# Designing a minibinder for a Pristionchus ACB domain-containing protein

The target is an ACB domain-containing protein from Pristionchus.

Target sequence: MPPQGSSEVVPQQEIVADFTDDQLDRAFAAFAKFTQMLPKDGPVQTPVGEQLETYALYKQATIGPCNTPKPSLMHPILRLMWNAWNKLGNMTKREAKRTYVENFIKRTERNYEKHHKDLPAWMADKKYEGVKTFVKERREDFGITYMHTPQGLKEVSIVGKEIGFEL

Starting binder sequence: EELSEEEEEEELRLFRELIIEYFKYLINILLEKFPIDDEQRRIVRKINKELVKKMKGAKTIEEAEDIFDEKFEKLLEVFFFYLNFE

Here is the predicted structure of the unmutated complex.
């Protein structure tokens, strides 16, 4: 939770807007891998619309505009996934990566705000050891950055705190 | 293969009826697999009523399919605690 009353804190979404293409590529790859590594039986549940959007942005970022035929009504879940991807239209891979990264940050901040008291206990489970190690090895990719304050440069963390690690 | 206007209207009518029955079938599957409370069940019934109502206004097969997709997503949101698409 950011300190109360700090007017010098730069919102994390604005930090992503200034990413170089390399920084964006690294953040996207790290966030996507983190998502794949998370146990699927975790305590945090995500609304269907957010899950579909995350899938769609990943497909757009890695493949580009939807290039497969629409599934039949006999496969209604696949249709929803396809519709979400197809709806992104001609969104570029760079735009998709940026949106994916921004949404990841927003979602993790929300989850931290809601669950911060329980996160240490949940993340102590051994099933999270792999993802914890991955995050520690890629701290920069998970958003260690600096902002200018009247007192000088200050280190900020985009997601490190929210996933149960202290810097 | 061209269809007369009467044949196209009948095909659309049958398709709308099929979608309505298919949606009820999917609701029953979800209710069988995933317990939800009375308020959530009330929401499911409201979504079904809205699908039926919007189907009456569908003028094309594509509109009927779009209505189905929209309402199916809303239906899945009632059960989201049980669902993980990655």

All structures and effects described here come from computational prediction and may not reflect real binding.

## The C-terminal loop and the flanking helices

The p.Leu83Ile mutant is predicted to gain affinity for the target. Leu83, in the binder's C-terminal loop, offers only a backbone hydrogen bond to target Gln51. Isoleucine keeps this bond and also packs against target Leu52, Ile77 and Met81, suggesting that its branched shape better suits this hydrophobic patch. This mutant becomes the running best.

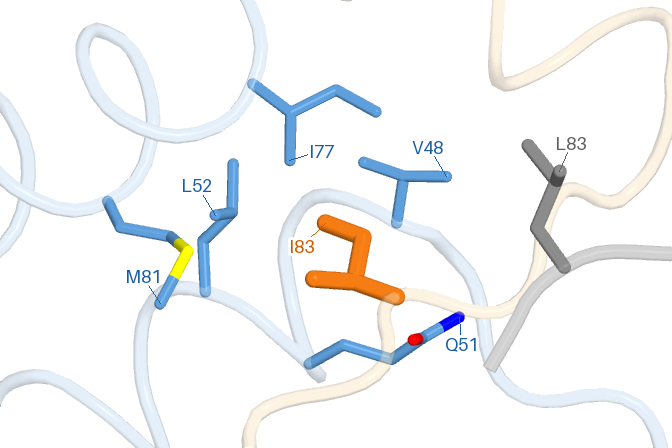
The p.Leu83Ile site near target Gln51, Leu52, Ile77 and Met81, with the old side chain overlaid in gray, the new one in orange and target residues in blue. In every panel, a dashed line is a polar contact in that particular model; the description keeps to bonds found in a majority of the models.

Introduced together, p.Tyr22Phe and p.Glu77Asp compromise the modelled affinity. In the binder's first helix, Tyr22 hydrogen-bonds to the backbone of target Leu73; phenylalanine, lacking the hydroxyl, lies against target Met74 and Pro76 instead. In the third helix, Asp77 retains the glutamate's contacts with target Val48 but loses Pro47 and Gly49. Either substitution could be responsible, and neither is kept.

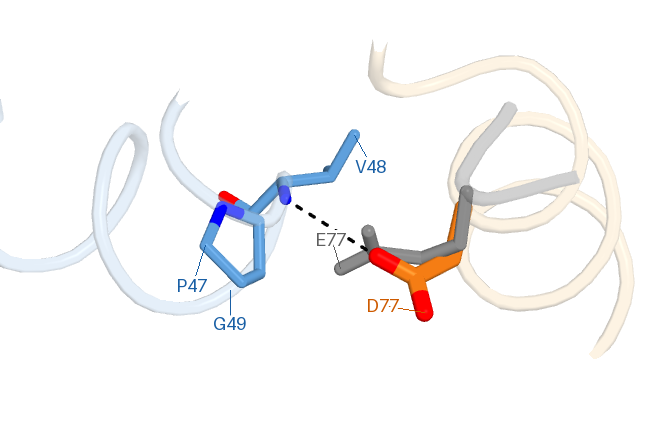
The p.Glu77Asp substitution beside target Pro47, Val48 and Gly49.

The pairing of p.Glu73Lys and p.Phe80Gln is of interest because it severely impairs predicted binding. In the binder, Glu73 of the third helix rests on target Leu52 and Leu80, and Phe80 of the loop on target Gln45. Neither replacement makes a lasting contact, and the binder docks differently. The charge reversal and the loss of the ring cannot be judged separately, and both are discarded.

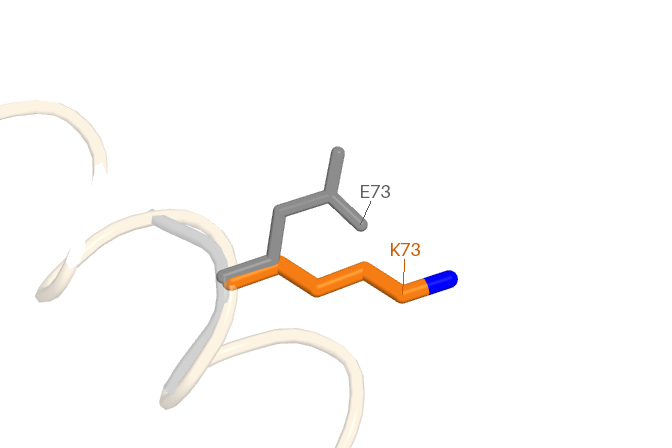
The p.Glu73Lys site, with the old binder overlaid on the new pose and no target residue near enough to draw.

The single mutant p.Glu77Asp is expected to lose affinity. Binder Glu77 hydrogen-bonds to the backbones of target Val48 and Gly49 and packs against Pro47 and Val48. These residues lie at the start of a helix, where exposed amide groups welcome a carboxylate. Aspartate, one methylene shorter, engages only Val48, so reach probably matters as well as charge. Glutamate stays.

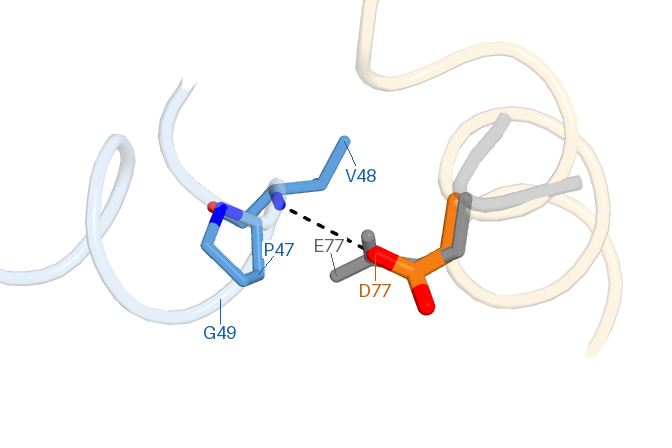
The p.Glu77Asp substitution on its own, with target Pro47, Val48 and Gly49.

## Aromatic side chains of the loop and third helix

With p.Phe81Leu and p.Phe85His in the binder's loop, the computed affinity is compromised. Leu81 preserves a backbone hydrogen bond to target Gln51 but gives up the ring's packing on target Ile77, which binder Ile83 also leaves. Phe85 covers target Gln51, Leu52, Tyr55 and Met81, whereas histidine only grazes the last two. Reduced hydrophobic packing may explain the decline, though it cannot be assigned to one position. The pair is dropped.

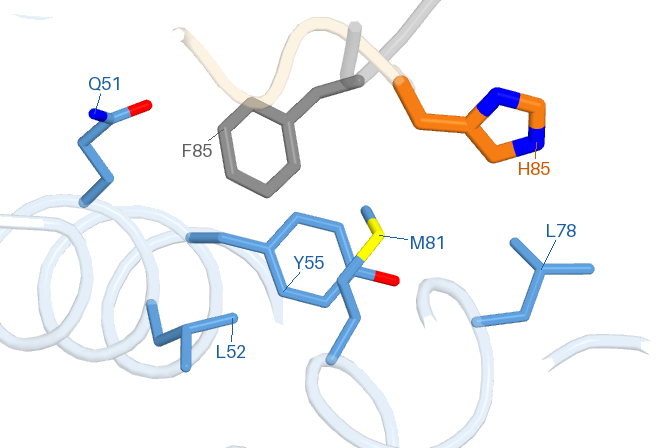
The p.Phe85His substitution near target Gln51, Leu52, Tyr55 and Met81.

The combination of p.Phe72Trp and p.Glu77Asp merits attention because it leaves predicted binding about where it was. In the binder's third helix, tryptophan keeps the packing of Phe72 on target Pro76, Ile77 and Leu80, and adds a hydrogen bond to the Pro76 backbone, as its indole NH permits. Asp77 again misses target Pro47 and Gly49. Since aspartate alone is unfavorable, tryptophan may be compensating, but the running best is unchanged.

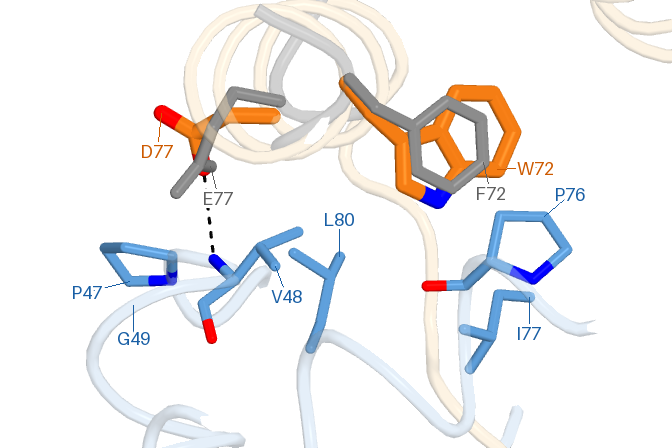
The p.Phe72Trp and p.Glu77Asp substitutions with target Pro76, Ile77 and Leu80, and Pro47, Val48 and Gly49.

A mutant carrying p.Phe72Trp and p.Ile83Tyr is predicted to lose much of its affinity. Binder Trp72 makes the same contacts as in the previous mutant. Tyr83, however, touches only target Ile77, forfeiting Leu52, Met81 and the backbone bond to Gln51. The bulky phenol is the likelier culprit, although it is not tested alone. Neither substitution is retained.

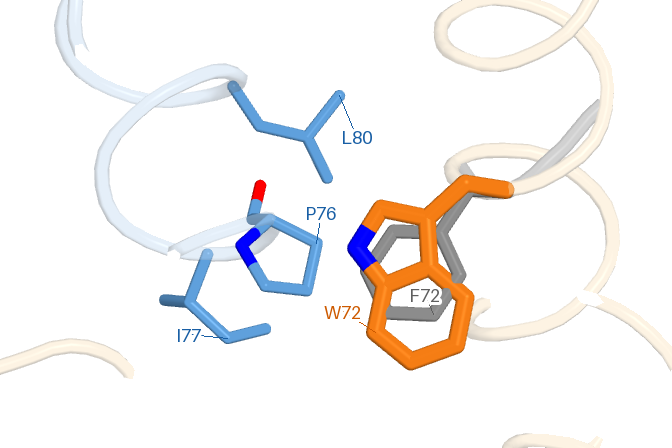
The p.Phe72Trp substitution with target Pro76, Ile77 and Leu80.

Placed in the binder's loop, p.Tyr82Asn and p.Phe85Gln give a modelled affinity that is roughly conserved. Tyr82 packs against target Lys40, while asparagine merely brushes Lys40 and Gln51. Gln85 has no persistent contact where phenylalanine had a broad footprint. Both rings therefore appear dispensable, although the pair is not adopted.

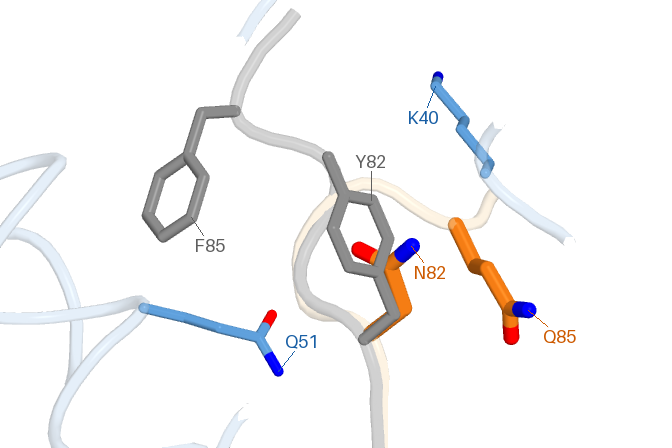
The p.Tyr82Asn and p.Phe85Gln substitutions with target Lys40 and Gln51, the old binder overlaid on the new pose.

The p.Phe80Tyr and p.Phe85Leu pair is informative because it hardly moves predicted binding. Binder Tyr80 extends the contact with target Gln45 to Thr46 and Pro47. Binder Leu85 lets go of target Tyr55 and Met81, but keeps Gln51 and Leu52 and adds a backbone hydrogen bond to Gln51. The loop seems to trade contacts without net benefit, and the running best stands.

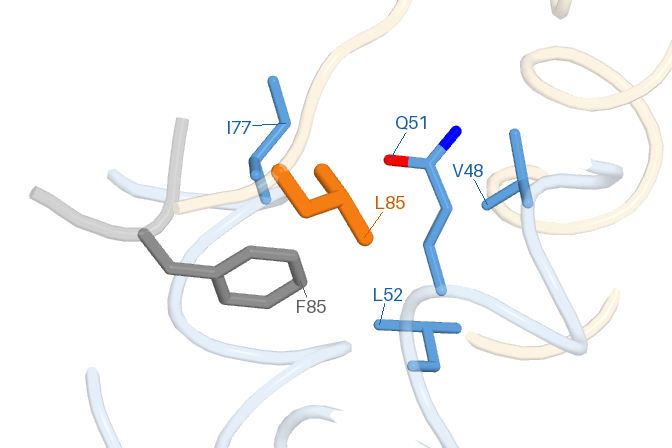
The p.Phe85Leu substitution near target Val48, Gln51, Leu52 and Ile77.

## The helical face and its margins

The p.Asp69Glu mutant is expected to lose affinity sharply. Asp69, in the binder's third helix, forms a salt bridge with target Arg79 and a hydrogen bond with target Asn83. Glutamate keeps both and adds packing on Arg79. Yet binder Phe15 and Ile19 lose target Leu73, and binder Asp66 loses its salt bridge to target Lys70. The longer side chain may preserve its own bonds by displacing its neighbors. Aspartate is retained.

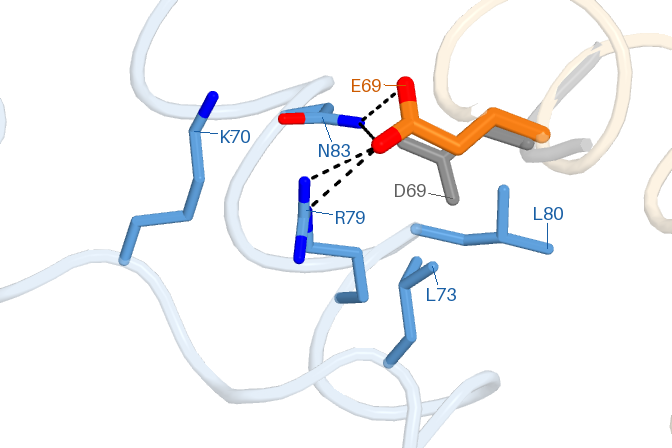
The p.Asp69Glu substitution among target Lys70, Leu73, Arg79, Leu80 and Asn83.

Introduced alone, p.Phe85Ile gives a computed affinity that is essentially conserved. Isoleucine stays on target Tyr55 and Met81 but lacks the ring's contacts with Gln51 and Leu52. This supports the view that binder position 85 needs no aromatic group. With nothing gained, Phe85 remains.

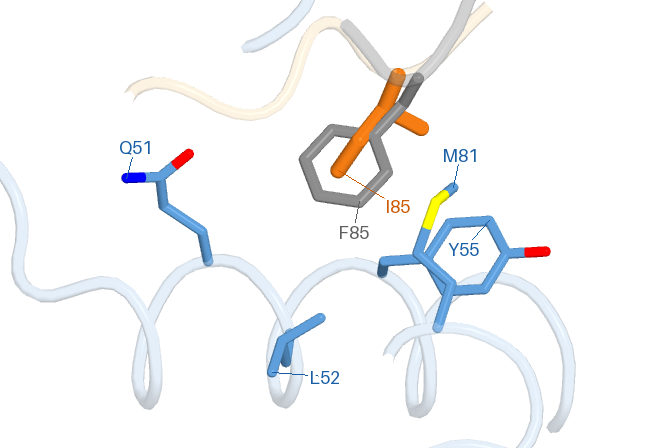
The p.Phe85Ile substitution near target Gln51, Leu52, Tyr55 and Met81.

The p.Ile19Lys substitution deserves a look because it greatly impairs predicted binding. Ile19, in the binder's first helix, packs against target Leu73; with lysine, no reliable binding arrangement is found. A charge is plausibly costly at this nonpolar contact, and might also disturb the binder's own fold. The substitution is rejected.

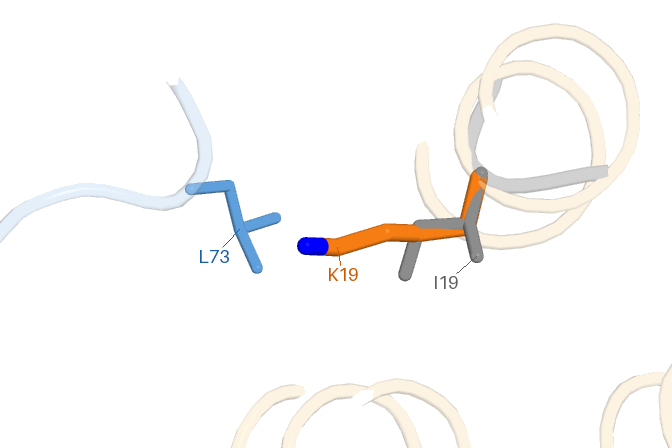
The p.Ile19Lys substitution near target Leu73, with the mutant overlaid on the earlier design's pose.

The p.Leu76Phe mutant is predicted to suffer a large loss of affinity. Leu76, in the binder's third helix, only skims target Val48, Ile77 and Leu80, and phenylalanine packs against all three. However, the adjacent binder Glu77 loses its contact with target Pro47 and both hydrogen bonds to the Val48 and Gly49 backbones. The ring appears to fill space at the expense of a more valuable polar anchor, and leucine is kept.

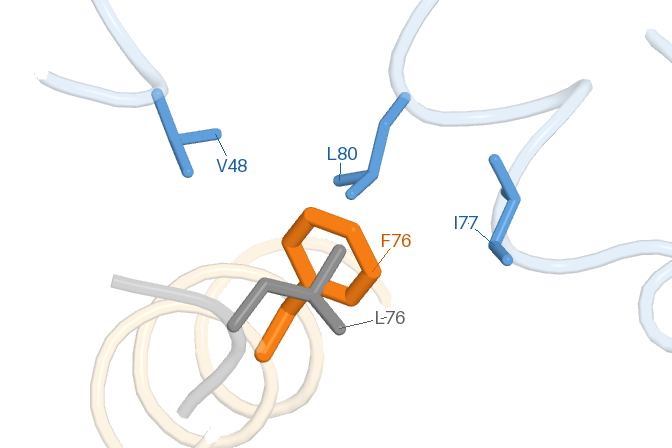
The p.Leu76Phe substitution with target Val48, Ile77 and Leu80.

Together, p.Phe15Leu and p.Tyr82Val give an improved modelled affinity. In the binder's first helix, Leu15 makes only slight contact with target Leu73, on which phenylalanine packs. In the loop, Val82 just brushes target Lys40 and Gln51, where tyrosine rests on Lys40. Binder Leu76 now packs on target Val48, but the contacts do not clearly explain the gain, and neither substitution can be credited alone. Both enter the running best.

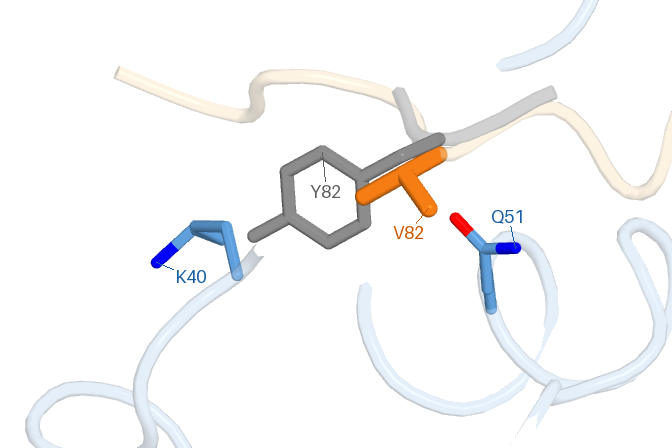
The p.Tyr82Val substitution near target Lys40 and Gln51.

On this new background, p.Asp69Glu bears examination because it impairs predicted binding, though less severely than before. Binder Glu69 again keeps the bonds to target Arg79 and Asn83 and packs on Arg79, while the salt bridge from binder Asp66 to target Lys70 again disappears. The repetition suggests that this polar cluster is spaced for the shorter acid, which stays.

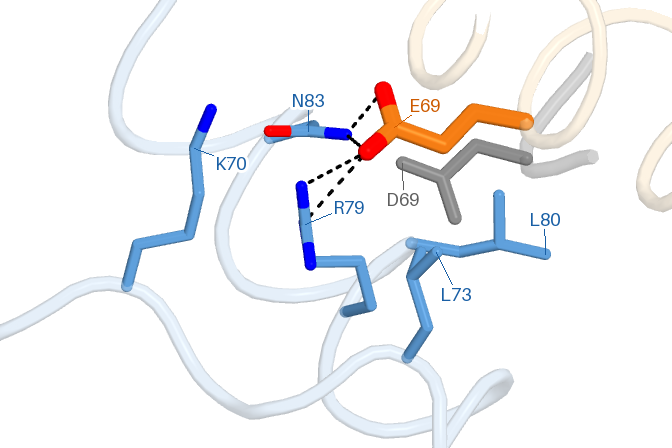
The p.Asp69Glu substitution on the new background, among target Lys70, Leu73, Arg79, Leu80 and Asn83.

## What the target asks of a binder

The best design overall carries p.Phe15Leu, p.Tyr82Val and p.Leu83Ile. It is predicted to bind far better than the starting design, and its interface is modelled with confidence.

Final binder sequence: EELSEEEEEEELRLLRELIIEYFKYLINILLEKFPIDDEQRRIVRKINKELVKKMKGAKTIEEAEDIFDEKFEKLLEVFFFVINFE

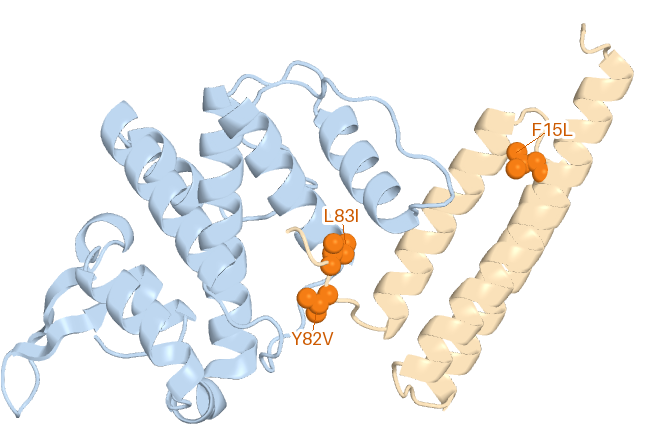
The final complex, with the target in pale blue, the binder in pale orange and side chains that differ from the start as orange spheres.

The predictions favor hydrophobic side chains fitted to three target surfaces. Binder Ile19 and Phe68 pack around target Leu73, whose backbone bonds to binder Tyr22. An aromatic residue at binder position 72, phenylalanine or possibly tryptophan, covers target Pro76, Ile77 and Leu80. Binder Ile83 meets target Leu52 and Ile77, with Phe81 alongside, and both loop residues bond through their backbones to target Gln51.

They also favor acids of particular lengths: aspartate at binder position 69 for target Arg79 and Asn83, and glutamate at 77 for the backbone of target Val48 and Gly49. Binder Glu65 and Asp66 add salt bridges to target Arg79 and Lys70, respectively. Binder positions 15, 82 and 85 appear to tolerate smaller residues.

The predictions argue against lysine at binder position 19, phenylalanine at 76, glutamate at 69 and aspartate at 77. On the weaker evidence of paired substitutions, they also discourage tyrosine at 83, Lys73 with Gln80, and Leu81 with His85. Added contact is not favored when it costs the existing polar anchors.